# A minibinder for an HNH nuclease domain-containing protein

The target was an HNH nuclease domain-containing protein from Mycoplasmatota.

Target sequence: MALINQKKAMEIWEFWLGNKTEDKDFAGRRIVKSAYNVRNSVCGWNIDHLIPITKGGKTTYGNCYPINIKTNEIKADQTTWTDNNTRWQVQKIEPTEYENSDGSTSLVKTYNYIPIDQD

Starting binder: SLAARRRRRRLRRVARFRRLLARHPDVSSQSKRILIYLVPKALRAQDGESSSDSDGSGESAAAVFRRMRRFASKLPESASEEVSAFLRRVQ

Folding the sequences together gives this model.
């Protein structure tokens, strides 16, 4: 299983965030594009596999999203967890369609971090 | 048909919601993705229609609206107010 390298991480960033140089992840933690894998930064980020590789998750745009390193450490390999006073669950959502560089179209299973009830 | 009329109304409400979110660049891209997923789900449940069969199907409209309201309360202030107002209008 190959780790995501910087080139792939930037492709995933651009796919979801376009030309933005910063944003916040689903839990509200800052992410800055130039801080990829900068673990000693409050805005460092890496790529999360929403469904973990060990549970059959694939490295696709629908299963990969940039999140703050602390957010990733809290989520770890969980598909239901608590962060920032919110209960989160990975849920399948509508598939994502996108155009490849050769003009063809891809349709990929897509997941998202969905807030669920705590109580 | 009645079902087709409900679907068209739902699609208009979703389109209006997308325009609402577009007016708030201070809301993160991921927060917008979450809400754009939840609003149609809640409206379909309210109309008595099945959602996707693999993603928490069977959740009541009230439960989805409650989750959306809780999430909306954590958005930047002006977005939180507008999203909450939208949710009150369509529920």
């Amino acid at each position: 299983m190959a780790l995501i390298n910087q080139k792939k991480a930037m492709e995933i960033w651009e796919f979801w965030l376009g030309n933005k140089t910063e944003d916040k992840d689903f839990a509200g933690r800052r992410i800055v594009k130039s801080a990829y894998n900068v673990r000693n930064s409050v805005c460092g980020w890496n790529i999360d596999h929403l469904i973990p590789i060990t549970k059959g998750g694939k490295t696709t745009y629908g299963n990969c999203y940039p999140i703050n390193i602390k957010t990733n450490e809290i989520k770890a390999d969980q598909t239901t967890w608590t962060d920032n006073n919110t209960r989160w669950q990975v849920q399948k959502i509508e598939p994502t369609e996108y155009e490849n560089s050769d003009g063809s179209t891809s349709l990929v299973k897509t997941y998202n971090y969905i807030p669920i009830d705590q109580d | 048909s009645l079902a087709a009329r409900r679907r068209r109304r739902r699609l208009r409400r979703v389109a209006r919601f997308r325009r609402l979110l577009a007016r708030h660049p201070d809301v993160s891209s991921q927060s917008k993705r979450i809400l754009i997923y939840l609003v149609p789900k809640a409206l379909r449940a309210q109309d008595g229609e099945s959602s996707s069969d693999s993603d928490g199907s069977g959740e009541s409209a009230a439960a989805v609206f409650r989750r959306m309201r809780r999430f909306a309360s954590k958005l930047p202030e002006s977005a939180s107010e507008e999203v909450s107002a939208f949710l009150r209008r369509v529920q």

Every structure and binding effect here was computed, so however plausible, none is a measurement.

## The start of helix 2 and the face of helix 3

The first mutant changed the binder's glutamine 30 to arginine and arginine 66 to asparagine. Computed binding went down steeply. On helix 2, Gln30 had rested against target Phe26 and hydrogen-bonded to Tyr65 and Asn112, while on helix 3, Arg66 had formed a salt bridge with target Asp117. Asparagine lacks the charge for that bridge, but the mutant had no reliable placement, and either change could have been responsible.

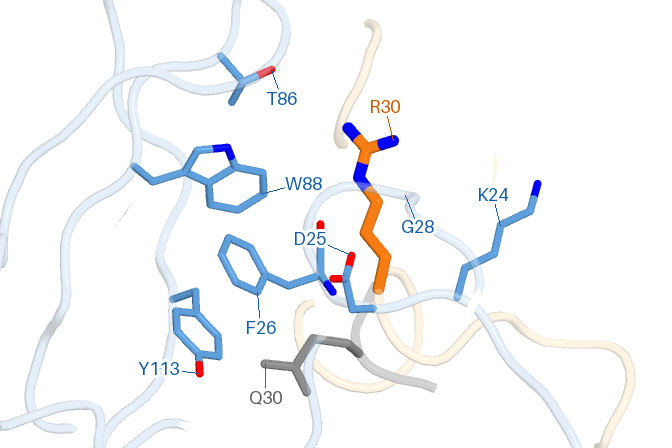
Glutamine 30 to arginine near target Phe26 and Tyr113, with the old side chain gray, the new one orange and target residues blue. Dashes in these pictures mark polar contacts in a single prediction; only those that persist from model to model count as bonds in the text.

Changing aspartate 26 to glutamate and lysine 74 to arginine gave a mutant predicted to bind far worse. Asp26, in a loop, had no lasting contact, whereas Lys74 on helix 3 had hydrogen-bonded to target Thr86. Both charges were preserved, so side-chain shape may have mattered, though the model was too uncertain to show how.

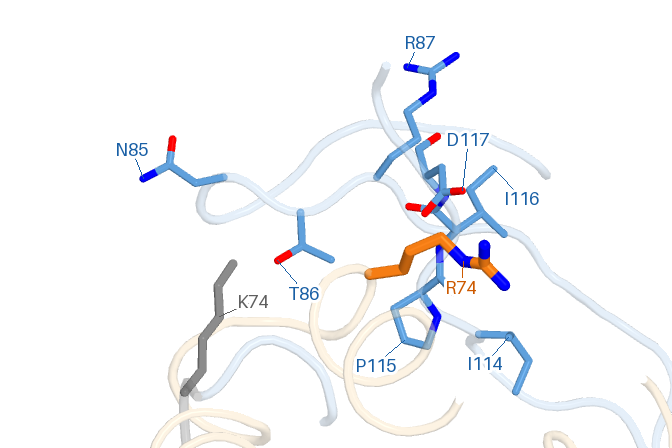
Lysine 74 to arginine, laid onto the earlier pose, near target Asn85 and Thr86.

With arginine 16 to alanine and serine 29 to arginine, computed binding again fell sharply. Arg16 on helix 1 had stayed clear of the target, but Ser29 had hydrogen-bonded to target Lys20 and Asp23. No dependable complex emerged, perhaps because a long, positive side chain fitted poorly beside that lysine.

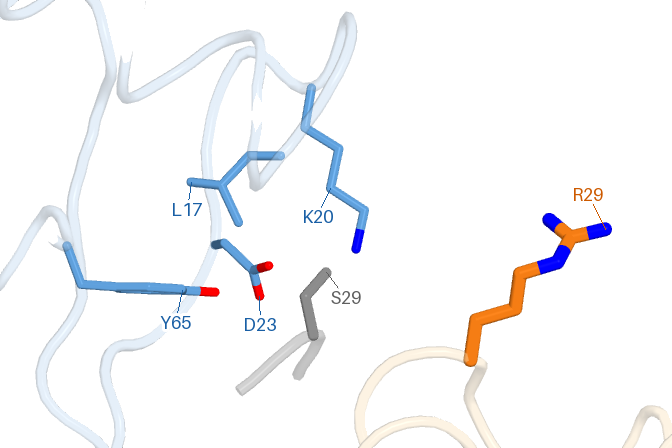
Serine 29 to arginine, laid onto the earlier pose, near target Lys20 and Asp23.

Serine 28 to lysine, paired with leucine 38 to isoleucine, was predicted to bind worse. Ser28, just before helix 2, had lain against target Lys24, and Leu38 had grazed Ile114 and Pro115. Neighboring lysines might have repelled each other, but the docking was too doubtful to say.

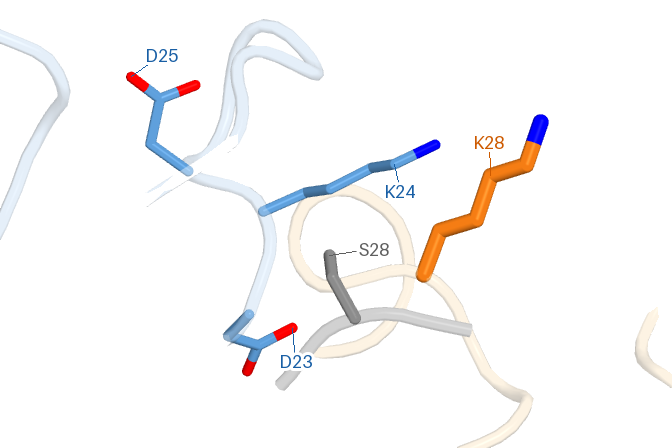
Serine 28 to lysine near target Asp23, Lys24 and Asp25.

Next came serine 28 to arginine with arginine 67 to methionine, and computed binding went far down, with no trustworthy pose. Besides altering the neighbor of target Lys24, this removed a helix 3 side chain that had hydrogen-bonded to the backbone of target Pro115 and touched Ile116 and Asp117. Methionine's side chain could not donate that bond.

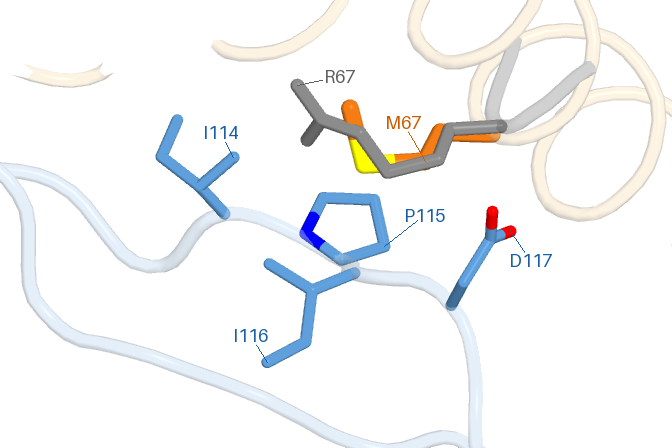
Arginine 67 to methionine near target Pro115, Ile116 and Asp117.

## The long loop and the surroundings of helix 2

Glutamate 49 to aspartate, on its own, was predicted to bind better. Neither residue held a contact from this position, in the loop between helices 2 and 3. Farther along, however, binder Ser54 gained a hydrogen bond to the backbone of target Lys92 and settled against Ile93. The shorter side chain may have altered how the loop lay, and this mutant became the best design so far.

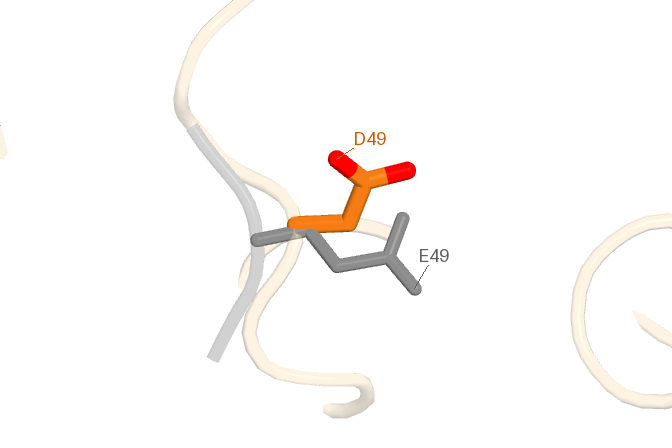
Glutamate 49 to aspartate, with no target residue close enough to draw.

Computed binding went down when glutamine 30 was changed to glycine. In the best design so far, Gln30 had nestled among target Asp25, Phe26, Tyr65 and Tyr113, whereas glycine only skimmed Lys24, Asp25 and Phe26. The binder shifted and found contacts elsewhere, but its Ser29 lost target Lys20, Arg33 lost Trp16, and Ile34 lost Trp88. The glutamine had apparently helped to seat the helix.

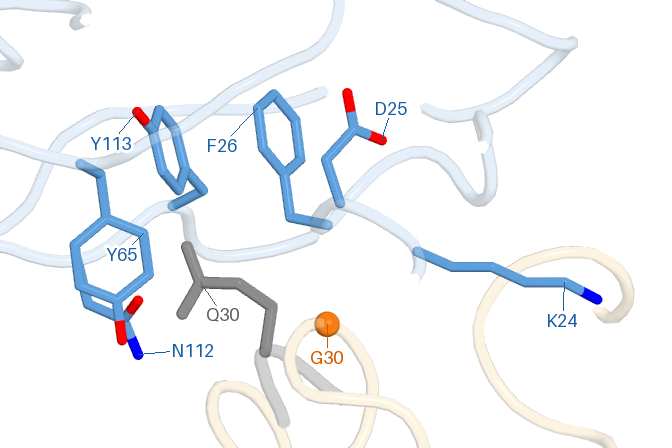
Glutamine 30 to glycine near target Asp25, Phe26, Tyr65 and Tyr113.

A mutant carrying serine 28 to phenylalanine and lysine 74 to alanine was predicted to bind much worse. It put a bulky ring beside target Lys24 and removed the amine that had bonded to Thr86. Without a credible complex, the two effects could not be separated.

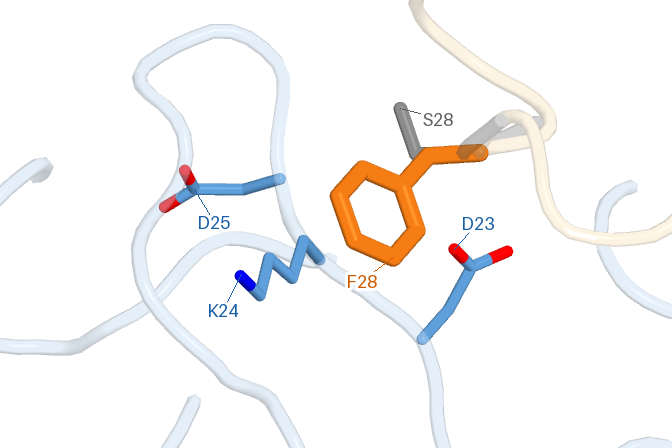
Serine 28 to phenylalanine near target Asp23, Lys24 and Asp25.

Glutamine 30 to tyrosine, aspartate 55 to asparagine and arginine 70 to lysine together sent computed binding down. Tyr30 touched target Phe26 and Asn112 and hydrogen-bonded with Tyr65 and Tyr113, but the binder moved, pulling its Ser29 from target Lys20 and its Ile34 from Trp88 and Pro115. Asn55 lost the loop's faint touch on target Gln91 and Lys92, and Lys70 did not keep the salt bridge from helix 3 to Asp117. The new bonds seemingly did not repay these losses.

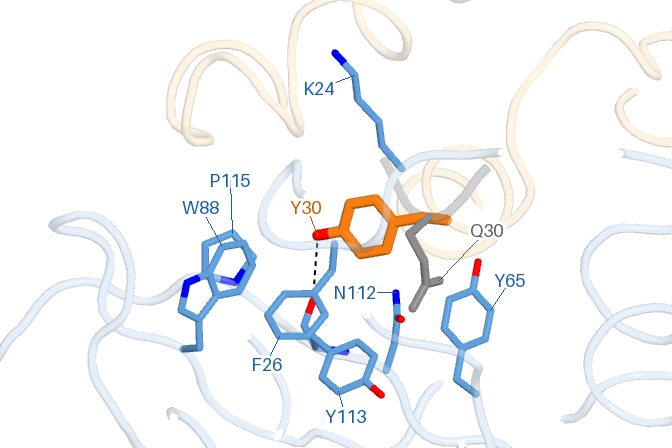
Glutamine 30 to tyrosine near target Phe26, Tyr65, Asn112 and Tyr113.

Leucine 38 to lysine with arginine 70 to glutamate was predicted to bind far worse. The first change put a charge where leucine had brushed the hydrophobic target Ile114, and the second replaced a salt-bridge partner of Asp117 with another acid. Either could explain why no convincing pose was found.

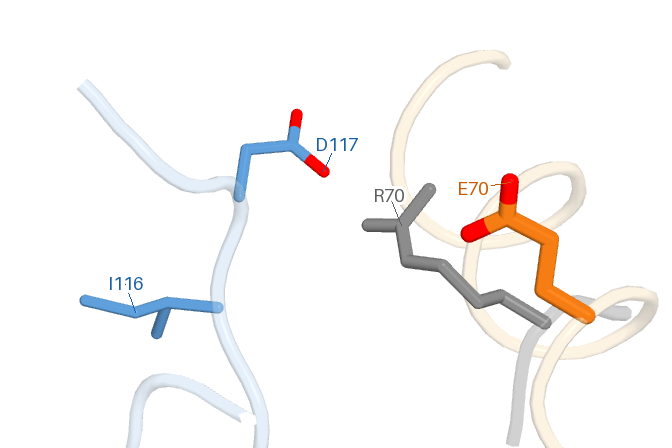
Arginine 70 to glutamate, laid onto the earlier pose, near target Ile116 and Asp117.

For arginine 33 to methionine with aspartate 55 to tyrosine, computed binding dropped a long way, and the placement was uncertain. Arg33 on helix 2 had leaned on target Trp16 and Tyr65 while hydrogen-bonding to Asn112. Methionine offered length without the charged tip that suits aromatic rings, although the larger loop residue near target Gln91 and Lys92 may also have contributed.

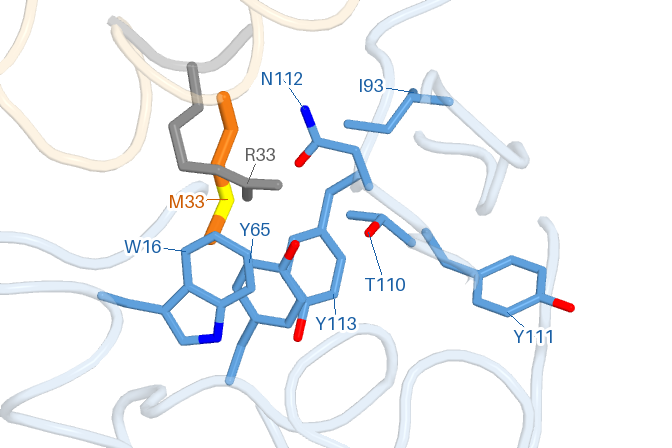
Arginine 33 to methionine near target Trp16, Tyr65 and Asn112.

Serine 28 to histidine, serine 29 to aspartate and lysine 74 to asparagine made a mutant predicted to bind much worse. It could not be docked reliably. All three positions had touched the target, at Lys24, at Lys20 and Asp23, and at Thr86 respectively. One possible cost was trading a hydroxyl for an acid beside target Asp23.

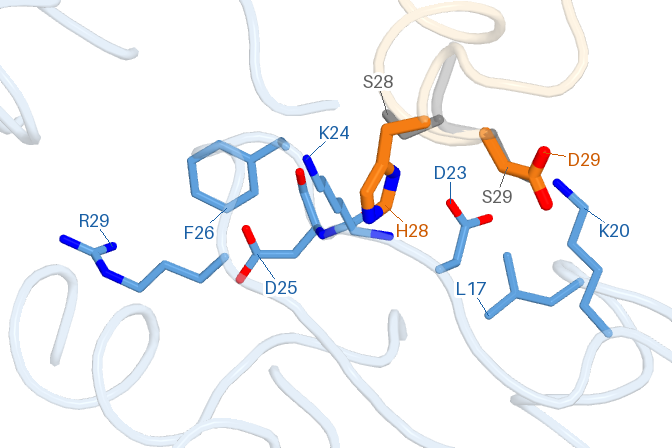
Serine 28 to histidine and serine 29 to aspartate, laid onto the earlier pose, near target Lys20, Asp23 and Lys24.

## Around target Ile93 and Asp23

Computed binding went up with serine 31 to glutamine and serine 54 to valine, and both were carried forward. On helix 2, Gln31 just reached target Phe26, where serine had made no stable contact. Val54 gave up the hydrogen bond to target Lys92 and lay against Ile93 and Glu94, plausibly a good setting for a small hydrophobic group. Binder Ser28 also gained a hydrogen bond to the backbone of target Lys24.

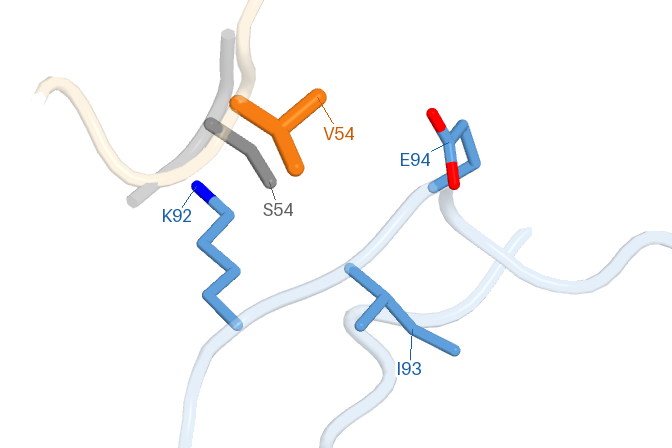
Serine 54 to valine near target Lys92, Ile93 and Glu94.

Serine 29 to threonine with arginine 67 to threonine was predicted to bind better, and became the best design so far. Thr29 kept the hydrogen bonds to target Lys20 and Asp23 and added contact with Leu17, presumably through its extra methyl group. Thr67 fitted against target Pro115 and Ile116, bonding to the backbone of Asp117 instead of Pro115, and binder Ala63 now met Asp117 too. The gain could have come from either site.

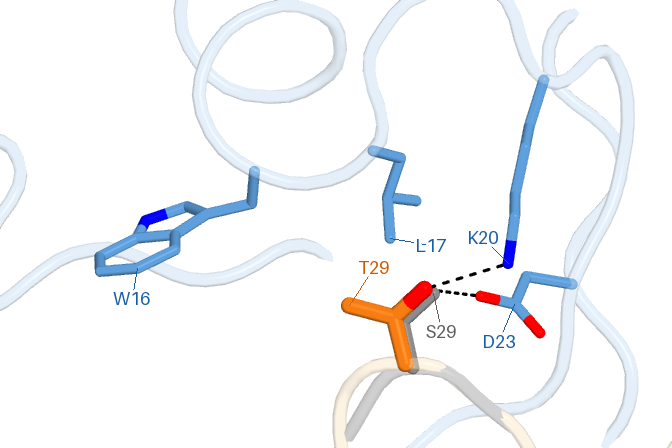
Serine 29 to threonine near target Leu17, Lys20 and Asp23.

## Helix 4 and the flank of helix 2

Glutamine 31 to serine, glutamate 82 to aspartate and arginine 88 to glutamate left computed binding about level, and were not kept. Both helix 4 positions stayed off the target. Ser31 lost the light contact with target Asp25, Phe26 and Gly28, and binder Ser28 lost its bond to Lys24, while binder Tyr37 gained one to Gln91. This suggested that Gln31 was not essential.

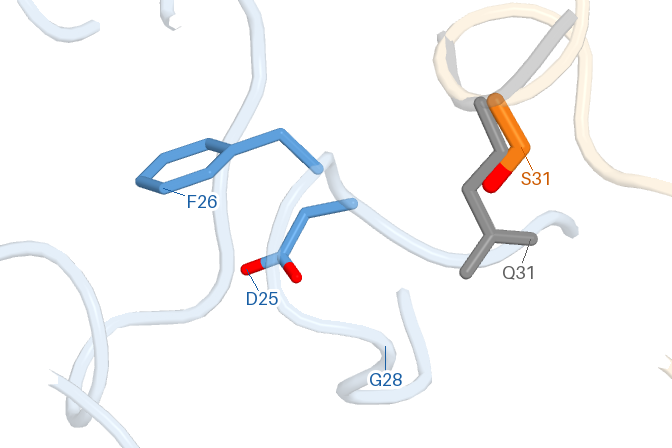
Glutamine 31 to serine near target Asp25, Phe26 and Gly28.

Lysine 41 to arginine alone was predicted to bind about as well as the best design so far, and was set aside. Neither side chain engaged the target from this spot on helix 2. Binder Tyr37 gained a hydrogen bond to target Gln91, but Val54 left Ile93 and Glu94, and the effects may have cancelled.

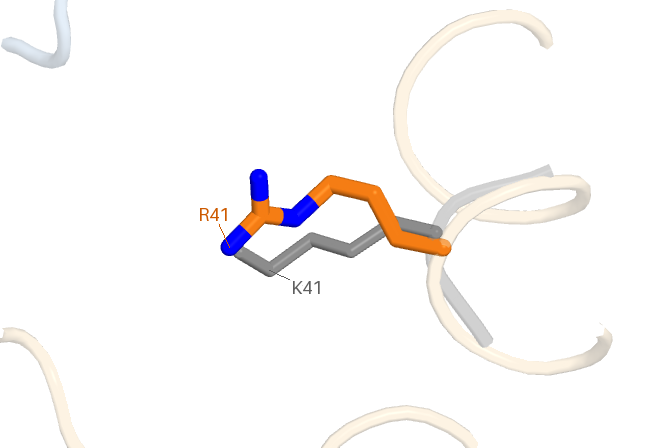
Lysine 41 to arginine, with no target residue close enough to draw.

When tyrosine 37 to isoleucine, lysine 41 to arginine and glycine 56 to proline were combined, computed binding went up, and all three were kept. Ile37 retained tyrosine's contacts with target Ile93 and Ile114 and added Asn112. Arg41 now hydrogen-bonded to target Gln91, which Pro56 lightly touched from the loop. Since arginine alone had made no difference, it may have needed room left by the tyrosine ring, or a loop stiffened by proline.

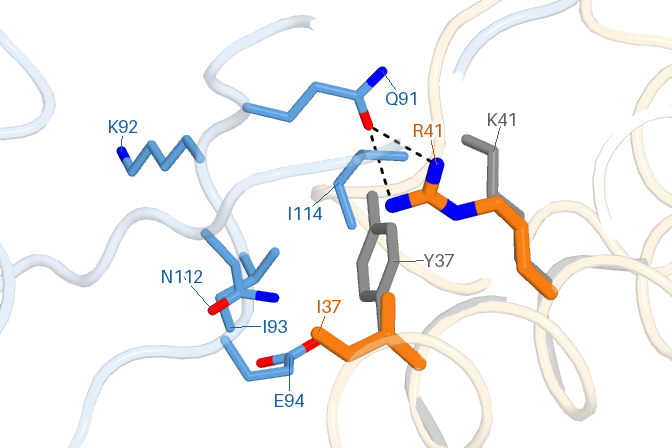
Tyrosine 37 to isoleucine and lysine 41 to arginine near target Gln91, Ile93, Asn112 and Ile114.

## The whole interface

That mutant was the best overall, with a confidently modelled interface and computed binding far above that of the start.

Final binder: SLAARRRRRRLRRVARFRRLLARHPDVSTQQKRILIILVPRALRAQDGDSSSDVDPSGESAAAVFRTMRRFASKLPESASEEVSAFLRRVQ

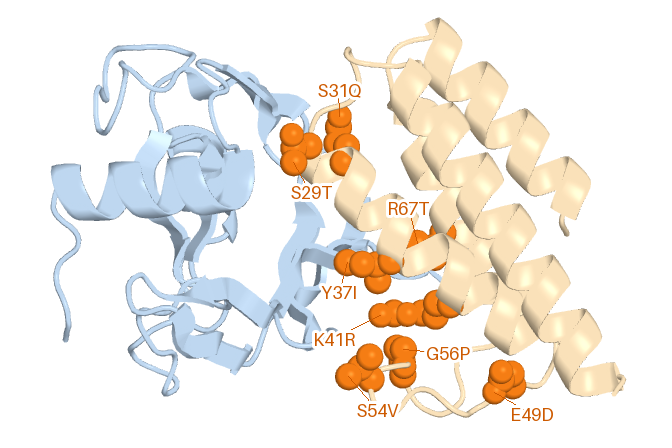
The final complex, with the target pale blue, the binder pale orange and side chains that differ from the start as orange spheres.

On helix 2, the predictions favored a small hydroxyl side chain at binder position 29, bonding to target Lys20 and Asp23, and glutamine at 30 against Phe26 and Tyr65. Arg33 lay on target Trp16, and Arg41 reached Gln91. Between them, hydrophobic side chains at 34, 37 and 38 covered target Trp88, Ile93, Ile114 and Pro115. In the long loop, the preferred designs had aspartate at 49, valine at 54 beside target Ile93, and proline at 56.

On helix 3, they favored Thr67 and Phe71 around target Pro115, bordered by positive side chains: Arg66 paired with target Asp117, Arg70 finally bonded to Asn85 and Gln118, and Lys74 bonded to Asn84 and Thr86.

The predictions argued against glycine at binder position 30. More tentatively, since these changes never came alone, they disfavored large side chains at 28 and 30, charges at 29 and 38, and replacing Arg33, Arg66, Arg70 or Lys74, even with another positive residue at the last two.